The target was Immunity protein 8 of a polymorphic toxin system, from Roseibium. The binder was a nanobody, with residues numbered sequentially along the chain. Structures and binding outcomes alike were computed with a model, not measured. Each candidate was built on the template, the best design so far.

Target: MTGKLYVVRWEFSYAGNGFQPIFDIREIPPADDLTMLARLTINDTGKFYGDDFGITILCGRDRYNVRQSGKQKASWKFIKCERFDPDEVEAQILALVDRCASDRFEQWMDCLRKHFNWEYEGMKPAPY
Starting binder, the first template: QVQLQESGGGLVQAGGSLRLSCAASGSEFSLDVMGWYRQAPGKQRELVAHSFLGRITYYADSVKGRFTISRDNAKNTVYLQMNSLKPEDTAVYYCNAKEFGNPFFRSEYWGQGTQVTVSS

This is the structural model for those sequences.
């Protein structure tokens, strides 16, 4: 049986609203150029808890205006789009999450950390 | 502690220009968003312009084409060049900065404000 991942909470903010939080991507109208931040709570149970994962969406000309050096390669993760369409962006995010599905926690966590910014990235794990 | 210091406000005739500056001090981390809000008497504060990740810019429709935001990361300073000023641009202009950690919002900072007055 293949595991399933659930996005149990979505939070967005975008350049046009001063990066104020919104919770429905369809509040952001379609646009040629847009920068958006997404914060997802993801788990394998569907319950309302879990770690947060971030990703930045760059559409149109914003794809080419990011100043991110090679020395910051562990920093911001991006999805790049020709134009912003909220339905297509949501589908791309969900597809990326679904590609990480696994029955094993370590496997889907490692996959998510590869494609998203994990909120605890770079912090030392607690001893067990 | 992060502090934002605005300068460059003043009185100008309609059609004139002003340049605002905002210098940030006390930050141990990059301020990912820097920009400007304004508040006219009796109105809510509104976003004017901001710069994200160095070169991504946003402008309110009311200022697009007239205002230009720029940023000098070495000086941790943001500038707002305001051209073709109108009486409706009269407001207190506030510098704003936001700190994110990959890309989770962490903190927001405000300057004290600088008055811009455009006479007709």
């Amino acid at each position: 049986m293949t595991g399933k991942l659930y996005v149990v909470r979505w939070e967005f903010s975008y350049a046009g609203n001063g990066f104020q939080p919104i919770f429905d991507i369809r509040e952001i109208p379609p646009a040629d150029d847009l920068t958006m931040l997404a914060r997802l709570t993801i788990n394998d149970t569907g319950k309302f808890y879990g770690d947060d994962f971030g990703i930045t969406i760059l559409c149109g000309r914003d794809r080419y205006n990011v100043r991110q050096s090679g020395k910051q390669k562990a920093s911001w993760k991006f999805i790049k789009c020709e134009r912003f369409d909220p339905d297509e962006v949501e589908a791309q995010i969900l597809a990326l999450v679904d590609r990480c599905a696994s029955d094993r926690f370590e496997q889907w966590m490692d996959c998510l950390r590869k494609h998203f910014n994990w909120e605890y990235e770079g912090m030392k794990p607690a001893p067990y | 502690q992060v502090q934002l210091q605005e300068s460059g406000g003043g009185l100008v005739q309609a059609g004139g220009s002003l340049r605002l500056s905002c210098a940030a001090s006390g930050s141990e981390f990059s301020l990912d968003v820097m920009g400007w809000y304004r508040q006219a008497p009796g109105k809510q504060r509104e976003l004017v312009a901001h710069s994200f990740l160095g070169r991504i810019t946003y402008y309110a429709d009311s200022v697009k084409g007239r205002f230009t935001i720029s940023r000098d990361n070495a000086k941790n300073t943001v500038y707002l060049q305001m051209n073709s000023l109108k009486p409706e641009d009269t407001a207190v202009y506030y510098c704003n900065a936001k700190e994110f950690g990959n890309p989770f919002f962490r903190s927001e900072y405000w300057g004290q404000g600088t008055q811009v007055t455009v006479s007709s």

Grafting arginine in place of Tyr58 and aspartate in place of Phe104 onto the template was predicted to loosen its grip on the target severely. In the template, Tyr58 in CDR2 lay against the target's Ala15 and Gly16, while Phe104 in CDR3 was packed among the target's Arg39, Asp52, Phe53, Gly54, Asn117 and Glu119. The model could not place the edited binder reliably, so no new contacts could be read. Aspartate may have suffered from bringing negative charge close to the target's Asp52 and Glu119, but the two edits were not separated. The template stayed.

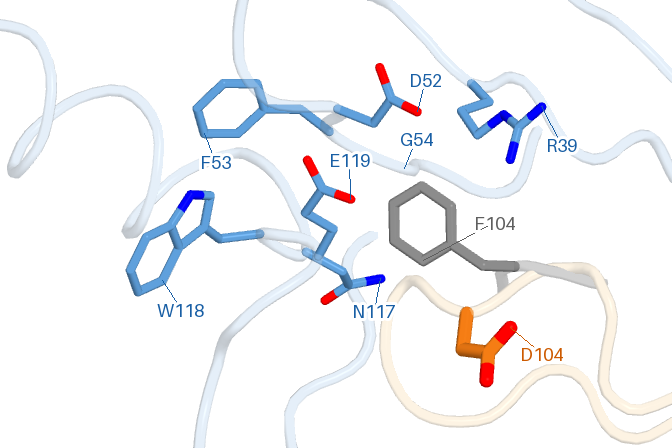
Close-up of aspartate in place of Phe104, with the old side chain gray, the new one orange and target residues including Arg39, Asp52, Phe53 and Glu119 blue. Dashes in these pictures mark polar contacts in a single prediction; a bond that most other predictions lack is treated as absent in the text.

The model suggested that isoleucine in place of His50, together with serine in place of Tyr58, left affinity for the target about where it was. His50, in CDR2, had hydrogen-bonded to the backbone of the target's Ala15 and packed against Ala15, Gly18 and Phe19. Isoleucine kept the packing but lost the hydrogen bond. Ser58 still touched the target's Ala15 but no longer Gly16, and the binder's Ile56 gained contact with the target's Thr35. These small gains and losses may have offset one another. The template was kept.

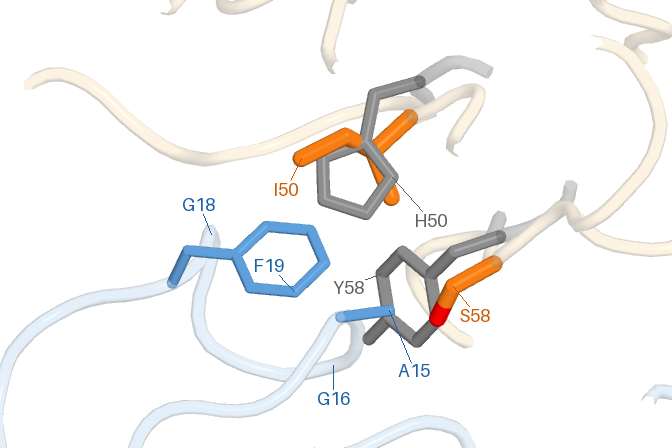
Close-up of isoleucine in place of His50 and serine in place of Tyr58, with the target's Ala15, Gly16, Gly18 and Phe19.

The form of the binder with tyrosine in place of His50 and arginine in place of Ile56 was predicted to grip the target far less tightly. Ile56, also in CDR2, had rested on the target's Asp62 and Asn65. No dependable placement came out for the edited pair, so its contacts remained unknown. Tyrosine is much bulkier than histidine and may have crowded the site around the target's Ala15, though the arginine could equally have been at fault. The template did not change.

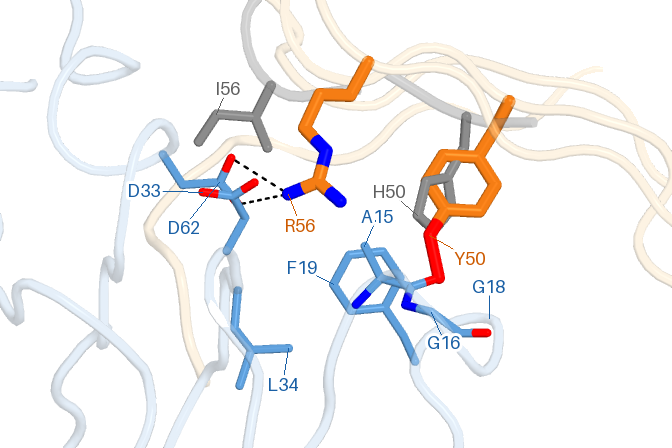
Close-up of tyrosine in place of His50 and arginine in place of Ile56, with target residues including Ala15, Phe19, Leu34 and Asp62.

Under aspartate in place of Arg55 and tryptophan in place of Tyr58, the predicted affinity of this binder moved plainly upward. Arg55, in CDR2, had packed only on the target's Asn65. Asp55 kept that contact and added a salt bridge with the target's Arg67. Trp58 stayed against the target's Ala15 and Gly16, as the tyrosine had. Swapping a positive charge for a negative one beside Arg67 probably helped, but the share due to tryptophan could not be isolated. Both edits were carried into the new template.

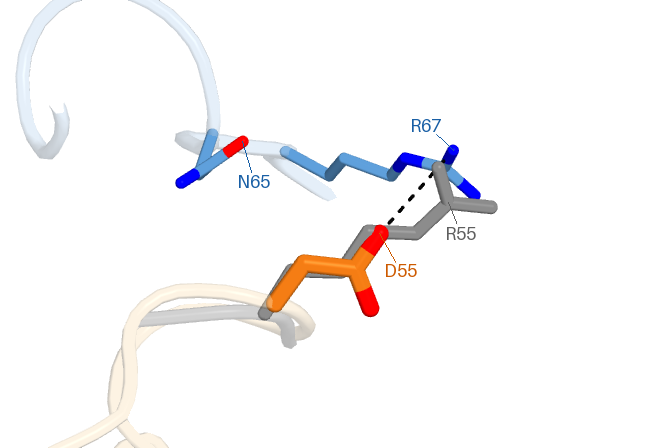
Close-up of aspartate in place of Arg55, with the target's Asn65 and Arg67.

With tyrosine in place of Asp32 and threonine in place of Phe52, binding to the target was predicted to be far poorer. Asp32, in CDR1, had hydrogen-bonded to the target's Gln72 and packed on its Trp76; Tyr32 held no lasting contact. Phe52, in CDR2, had packed on the target's Phe19, Thr35 and Trp76, whereas Thr52 only grazed Thr35 and Asp62. The whole binder shifted, and Leu53 gave up the target's Trp76 and Phe78. Threonine was probably too small to fill the space left by phenylalanine. The template stood.

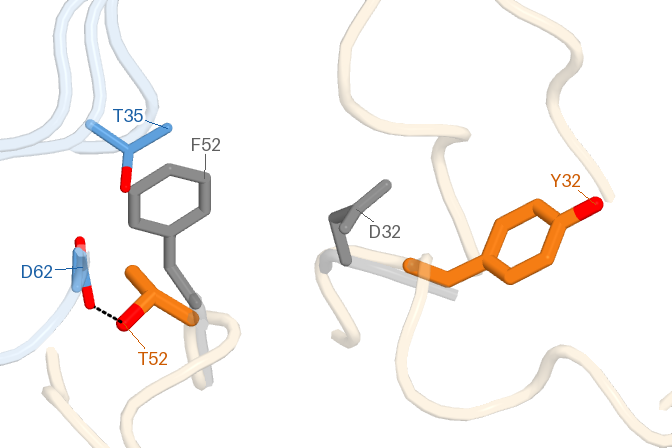
Close-up of threonine in place of Phe52 and tyrosine in place of Asp32, the old binder laid onto the new pose, with the target's Thr35 and Asp62.

Grafting tyrosine in place of Phe52 onto the template was predicted to loosen its grip on the target. This edit was made alone. Tyr52 kept the target's Phe19 and Thr35 and reached Ala15, but lost Trp76, and the neighboring Leu53 lost the target's Phe78. The added hydroxyl probably sat poorly in a largely hydrophobic setting. The template was unchanged.

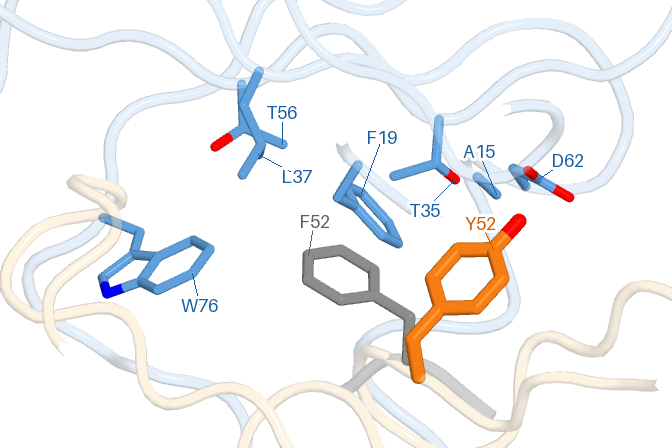
Close-up of tyrosine in place of Phe52, with target residues including Ala15, Phe19, Thr35 and Trp76.

The model suggested that isoleucine in place of Glu108 left affinity for the target far lower than before. Glu108, in CDR3, had made only a slight contact with the target's Gln20, and Ile108 made none that lasted. Elsewhere, Asp32 gained a salt bridge with the target's Lys73, but Leu53 lost its backbone pairing with the target's Arg67, Lys98 lost Phe19 and Pro103 lost Gly54. Replacing a charged side chain with a greasy one near a polar glutamine was probably unfavorable, though so slight a contact does not explain so large a drop. The template remained in place.

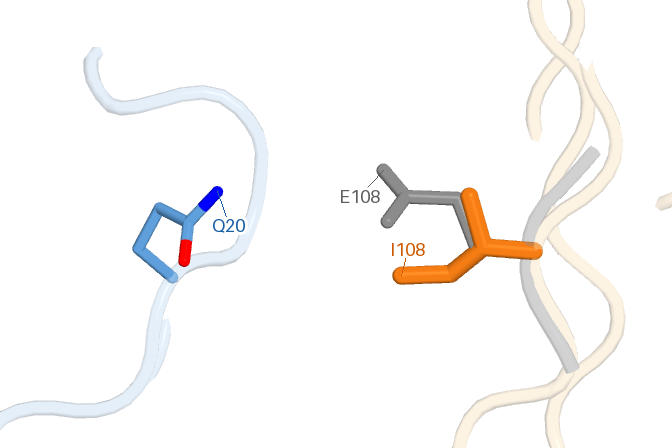
Close-up of isoleucine in place of Glu108, with the target's Gln20.

The form of the binder with asparagine in place of Phe52 and threonine in place of Phe104 was predicted to grip the target far less tightly. Both phenylalanines had packed on the target, Phe52 on Phe19, Thr35 and Trp76, and Phe104 on the broad patch from Arg39 to Glu119. The model gave no trustworthy placement for the replacements. Two large aromatic side chains had been exchanged for smaller, more polar ones, which probably cost much of the hydrophobic contact. The template was retained.

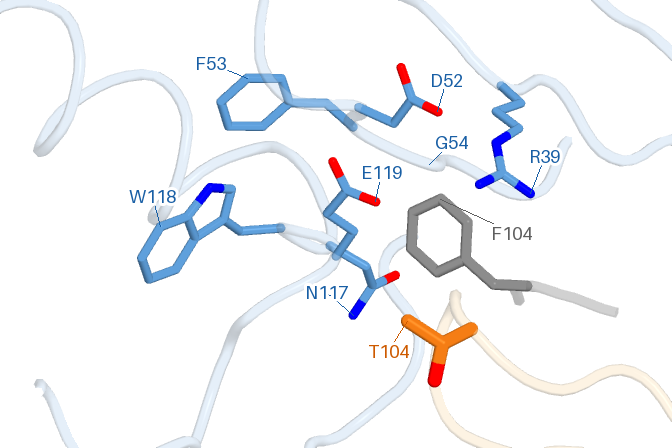
Close-up of threonine in place of Phe104, laid onto the earlier design's pose, with target residues including Arg39, Phe53, Asn117 and Glu119.

Under methionine in place of Phe52 and proline in place of Leu53, the predicted affinity of this binder moved sharply downward. Leu53, in CDR2, had packed on the target's Val66, Trp76 and Phe78 while its backbone paired with that of Arg67. No reliable arrangement was found for the edited loop. Proline has no backbone hydrogen to donate and may have upset that pairing, but the methionine was tested only alongside it. The template held.

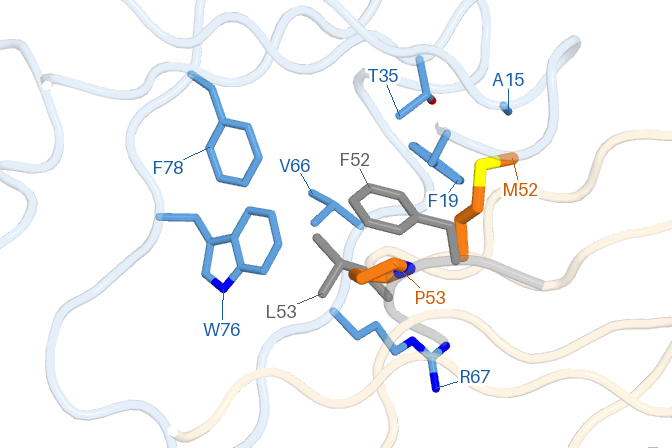
Close-up of methionine in place of Phe52 and proline in place of Leu53, laid onto the earlier design's pose, with target residues including Phe19, Arg67, Trp76 and Phe78.

With asparagine in place of His50, binding to the target was predicted to be better. By this stage His50 only packed on the target's Gly18 and Phe19. Asn50 gave up that packing for a hydrogen bond to the backbone of the target's Ala15, and Asn102 gained one to the target's Asn117. Leu53 lost its backbone pairing with Arg67 and its contact with Phe78. A compact, polar side chain probably suited this spot, and the edit stood alone, so the gain was its own. Asn50 joined the template.

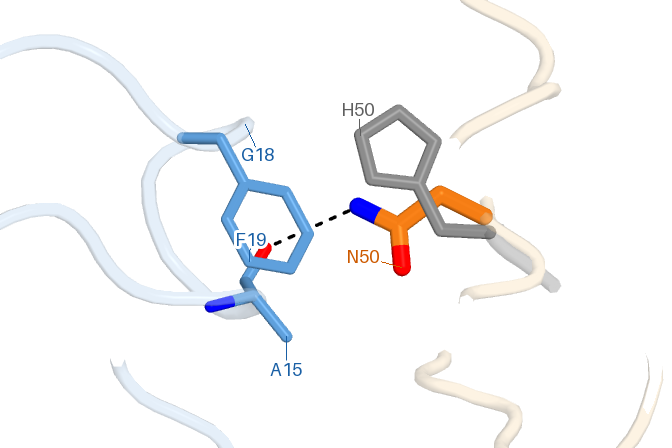
Close-up of asparagine in place of His50, with the target's Ala15, Gly18 and Phe19.

Grafting isoleucine in place of Trp58 and serine in place of Pro103 onto the template was predicted to loosen its grip on the target severely. Ile58 kept the target's Ala15 but lost Gly16. Ser103, in CDR3, kept Trp76 and Asn117 but lost Gly54, and Asn50 lost its hydrogen bond to Ala15. Both replacements were smaller than the originals and probably covered less of the target; which one mattered more was not resolved. The template stayed as it was.

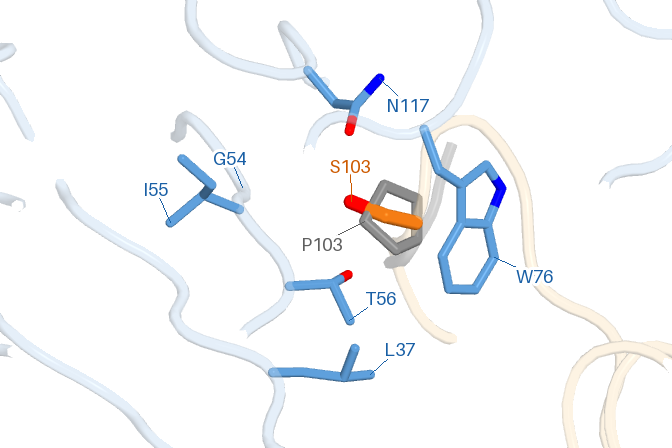
Close-up of serine in place of Pro103, with target residues including Leu37, Gly54, Trp76 and Asn117.

The model suggested that glutamine in place of Lys98, together with tyrosine in place of Phe100, left affinity for the target higher than before. Both positions lie in CDR3. Gln98 kept the lysine's hydrogen bond to the backbone of the target's Gly18 but not its packing on Phe19. Tyr100 kept Leu37 and lost Phe19 and Trp76. Elsewhere, Leu53 regained the target's Phe78 and Glu108 formed a hydrogen bond to Gln20, while Asn102 lost its bond to Asn117. The direct contacts shrank, so they do not explain the gain, and neither edit can claim it. Both entered the template.

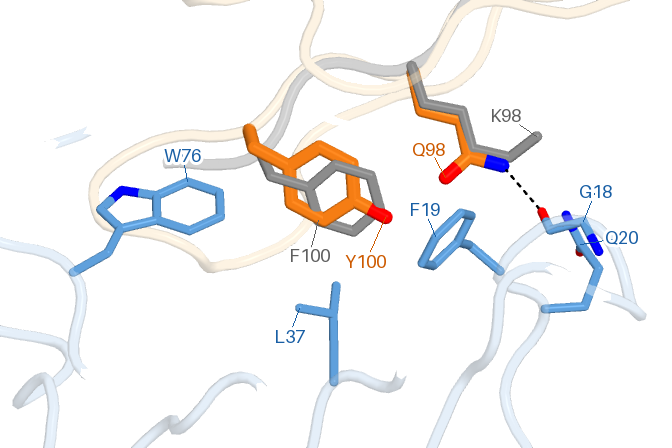
Close-up of tyrosine in place of Phe100 and glutamine in place of Lys98, with target residues including Gly18, Phe19, Leu37 and Trp76.

The form of the binder with arginine in place of Gly101 and leucine in place of Phe105 was predicted to grip the target less tightly. Neither CDR3 position held a lasting contact with the target before or after. The changes appeared elsewhere: Asp32 and Leu53 lost the target's Trp76, and Phe52 lost Leu37. The edits may have disturbed the loop's shape, but the contacts do not show how. The template was left alone.

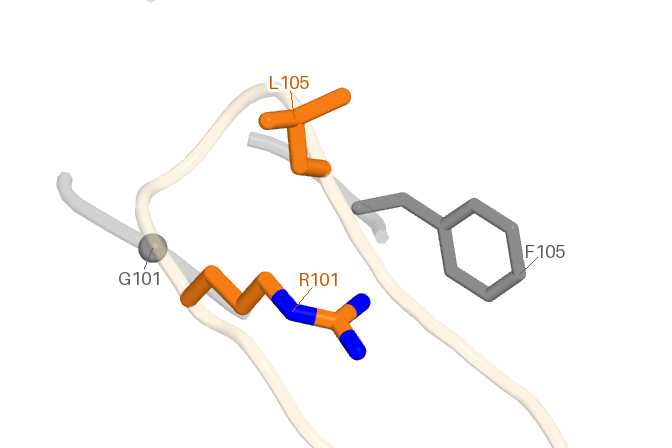
Close-up of arginine in place of Gly101 and leucine in place of Phe105, with no target residue near enough to be drawn.

Under lysine in place of Val33 and serine in place of Pro103, the predicted affinity of this binder moved steeply downward. Val33, in CDR1, had packed on the target's Phe19, and Pro103 on Trp76 and Asn117. The model could not settle the edited binder on the target. Putting a charged lysine where valine met an aromatic ring was probably costly, though serine was changed in at the same time. The template persisted.

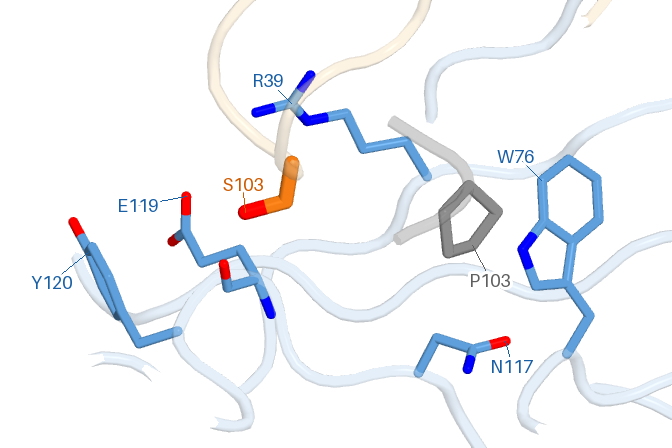
Close-up of serine in place of Pro103, laid onto the earlier design's pose, with target residues including Arg39, Trp76, Asn117 and Glu119.

With threonine in place of Glu108, binding to the target was predicted to be poorer. Glu108 now hydrogen-bonded to the target's Gln20; Thr108 made no lasting contact, and Leu53 lost Phe78. Threonine is polar too, but probably too short to replace the glutamate. The template was not altered.

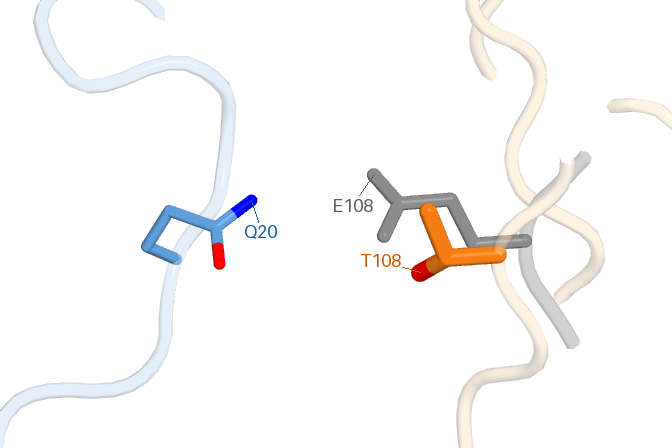
Close-up of threonine in place of Glu108, with the target's Gln20.

Grafting tryptophan in place of Asp32 and threonine in place of Leu53 onto the template was predicted to loosen its grip on the target severely. Asp32 had formed a salt bridge with the target's Lys73 and packed on Trp76, and Leu53 had packed on Trp76 and Phe78. The edited side chains had no dependable placement. Tryptophan cannot replace aspartate's charge beside Lys73, which probably hurt, but the loss of leucine may have contributed. The template carried on.

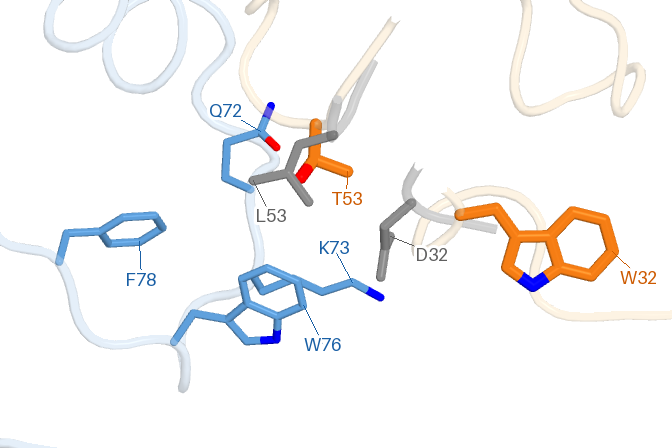
Close-up of threonine in place of Leu53 and tryptophan in place of Asp32, laid onto the earlier design's pose, with the target's Gln72, Lys73, Trp76 and Phe78.

The model suggested that lysine in place of Asn50, together with tyrosine in place of Phe104, left affinity for the target far lower than before. Asn50 had hydrogen-bonded to the backbone of the target's Ala15, and Phe104 had packed across the patch from Arg39 to Glu119, including Trp118. No believable placement emerged. Lysine is longer than asparagine and charged, so it probably fitted this compact site badly; the effect of tyrosine alone remained open. The template was kept.

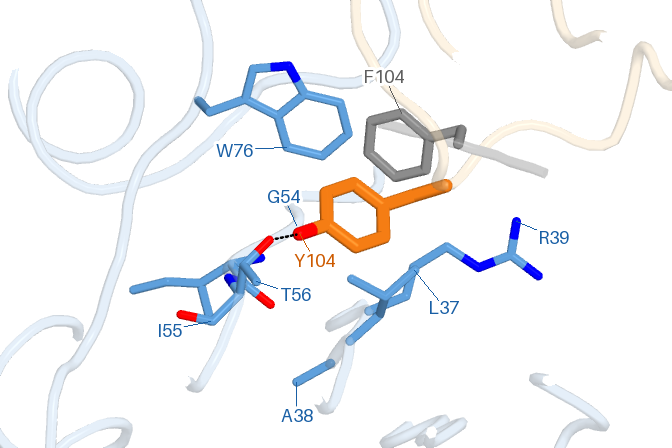
Close-up of tyrosine in place of Phe104, with target residues including Leu37, Arg39, Gly54 and Trp76.

The form of the binder with tyrosine in place of Asp55 was predicted to grip the target far less tightly. Asp55 had by then only a faint contact with the target's Asn65, while Tyr55 packed on both Asn65 and Arg67. Yet Asp32 lost the target's Trp76, Phe52 lost Leu37 and Leu53 lost Phe78. The extra bulk probably did not repay the loss of a negative charge near Arg67. The template stood unchanged.

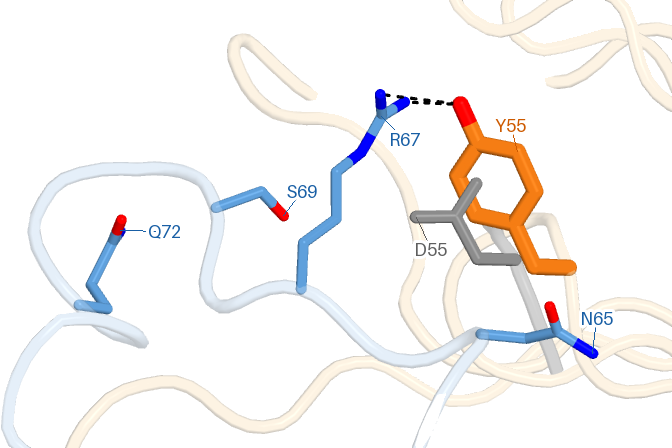
Close-up of tyrosine in place of Asp55, with the target's Asn65, Arg67, Ser69 and Gln72.

The best design overall was therefore the candidate that introduced Gln98 and Tyr100, which also carried Asn50, Asp55 and Trp58. It was predicted to bind far better than the starting binder.

Final binder: QVQLQESGGGLVQAGGSLRLSCAASGSEFSLDVMGWYRQAPGKQRELVANSFLGDITWYADSVKGRFTISRDNAKNTVYLQMNSLKPEDTAVYYCNAQEYGNPFFRSEYWGQGTQVTVSS

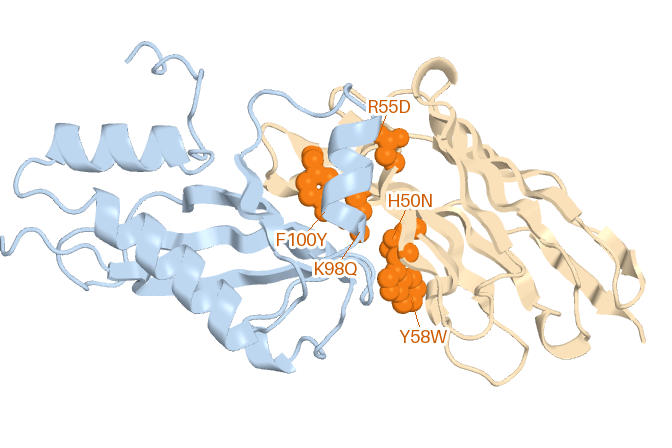
The whole final complex, target pale blue and binder pale orange, with the side chains that differ from the start as orange spheres.

For this target, the predictions favored a hydrophobic center with polar and charged contacts around it. Phe52 and Phe104 appeared to carry much of the interface. At 52, even tyrosine alone was predicted to be worse; at 104, aspartate, threonine and tyrosine all accompanied large predicted losses, though always with a second edit. Leu53, Val33 and Pro103 also looked best left as they were, again on the evidence of paired edits only.

Around that center, position 50 favored a compact polar side chain: asparagine helped by itself, while tyrosine and lysine appeared only in failing pairs. Position 55 favored a negative charge near the target's Arg67, and position 108 favored glutamate beside Gln20, since both single replacements there were predicted to be worse. Asp32 suited the neighborhood of the target's Lys73, with aromatic replacements failing only in company. Tryptophan at 58, and glutamine at 98 with tyrosine at 100, came with predicted gains, but their separate contributions remained unknown. The predictions advised against shrinking or charging the hydrophobic center, and against bulk at position 50.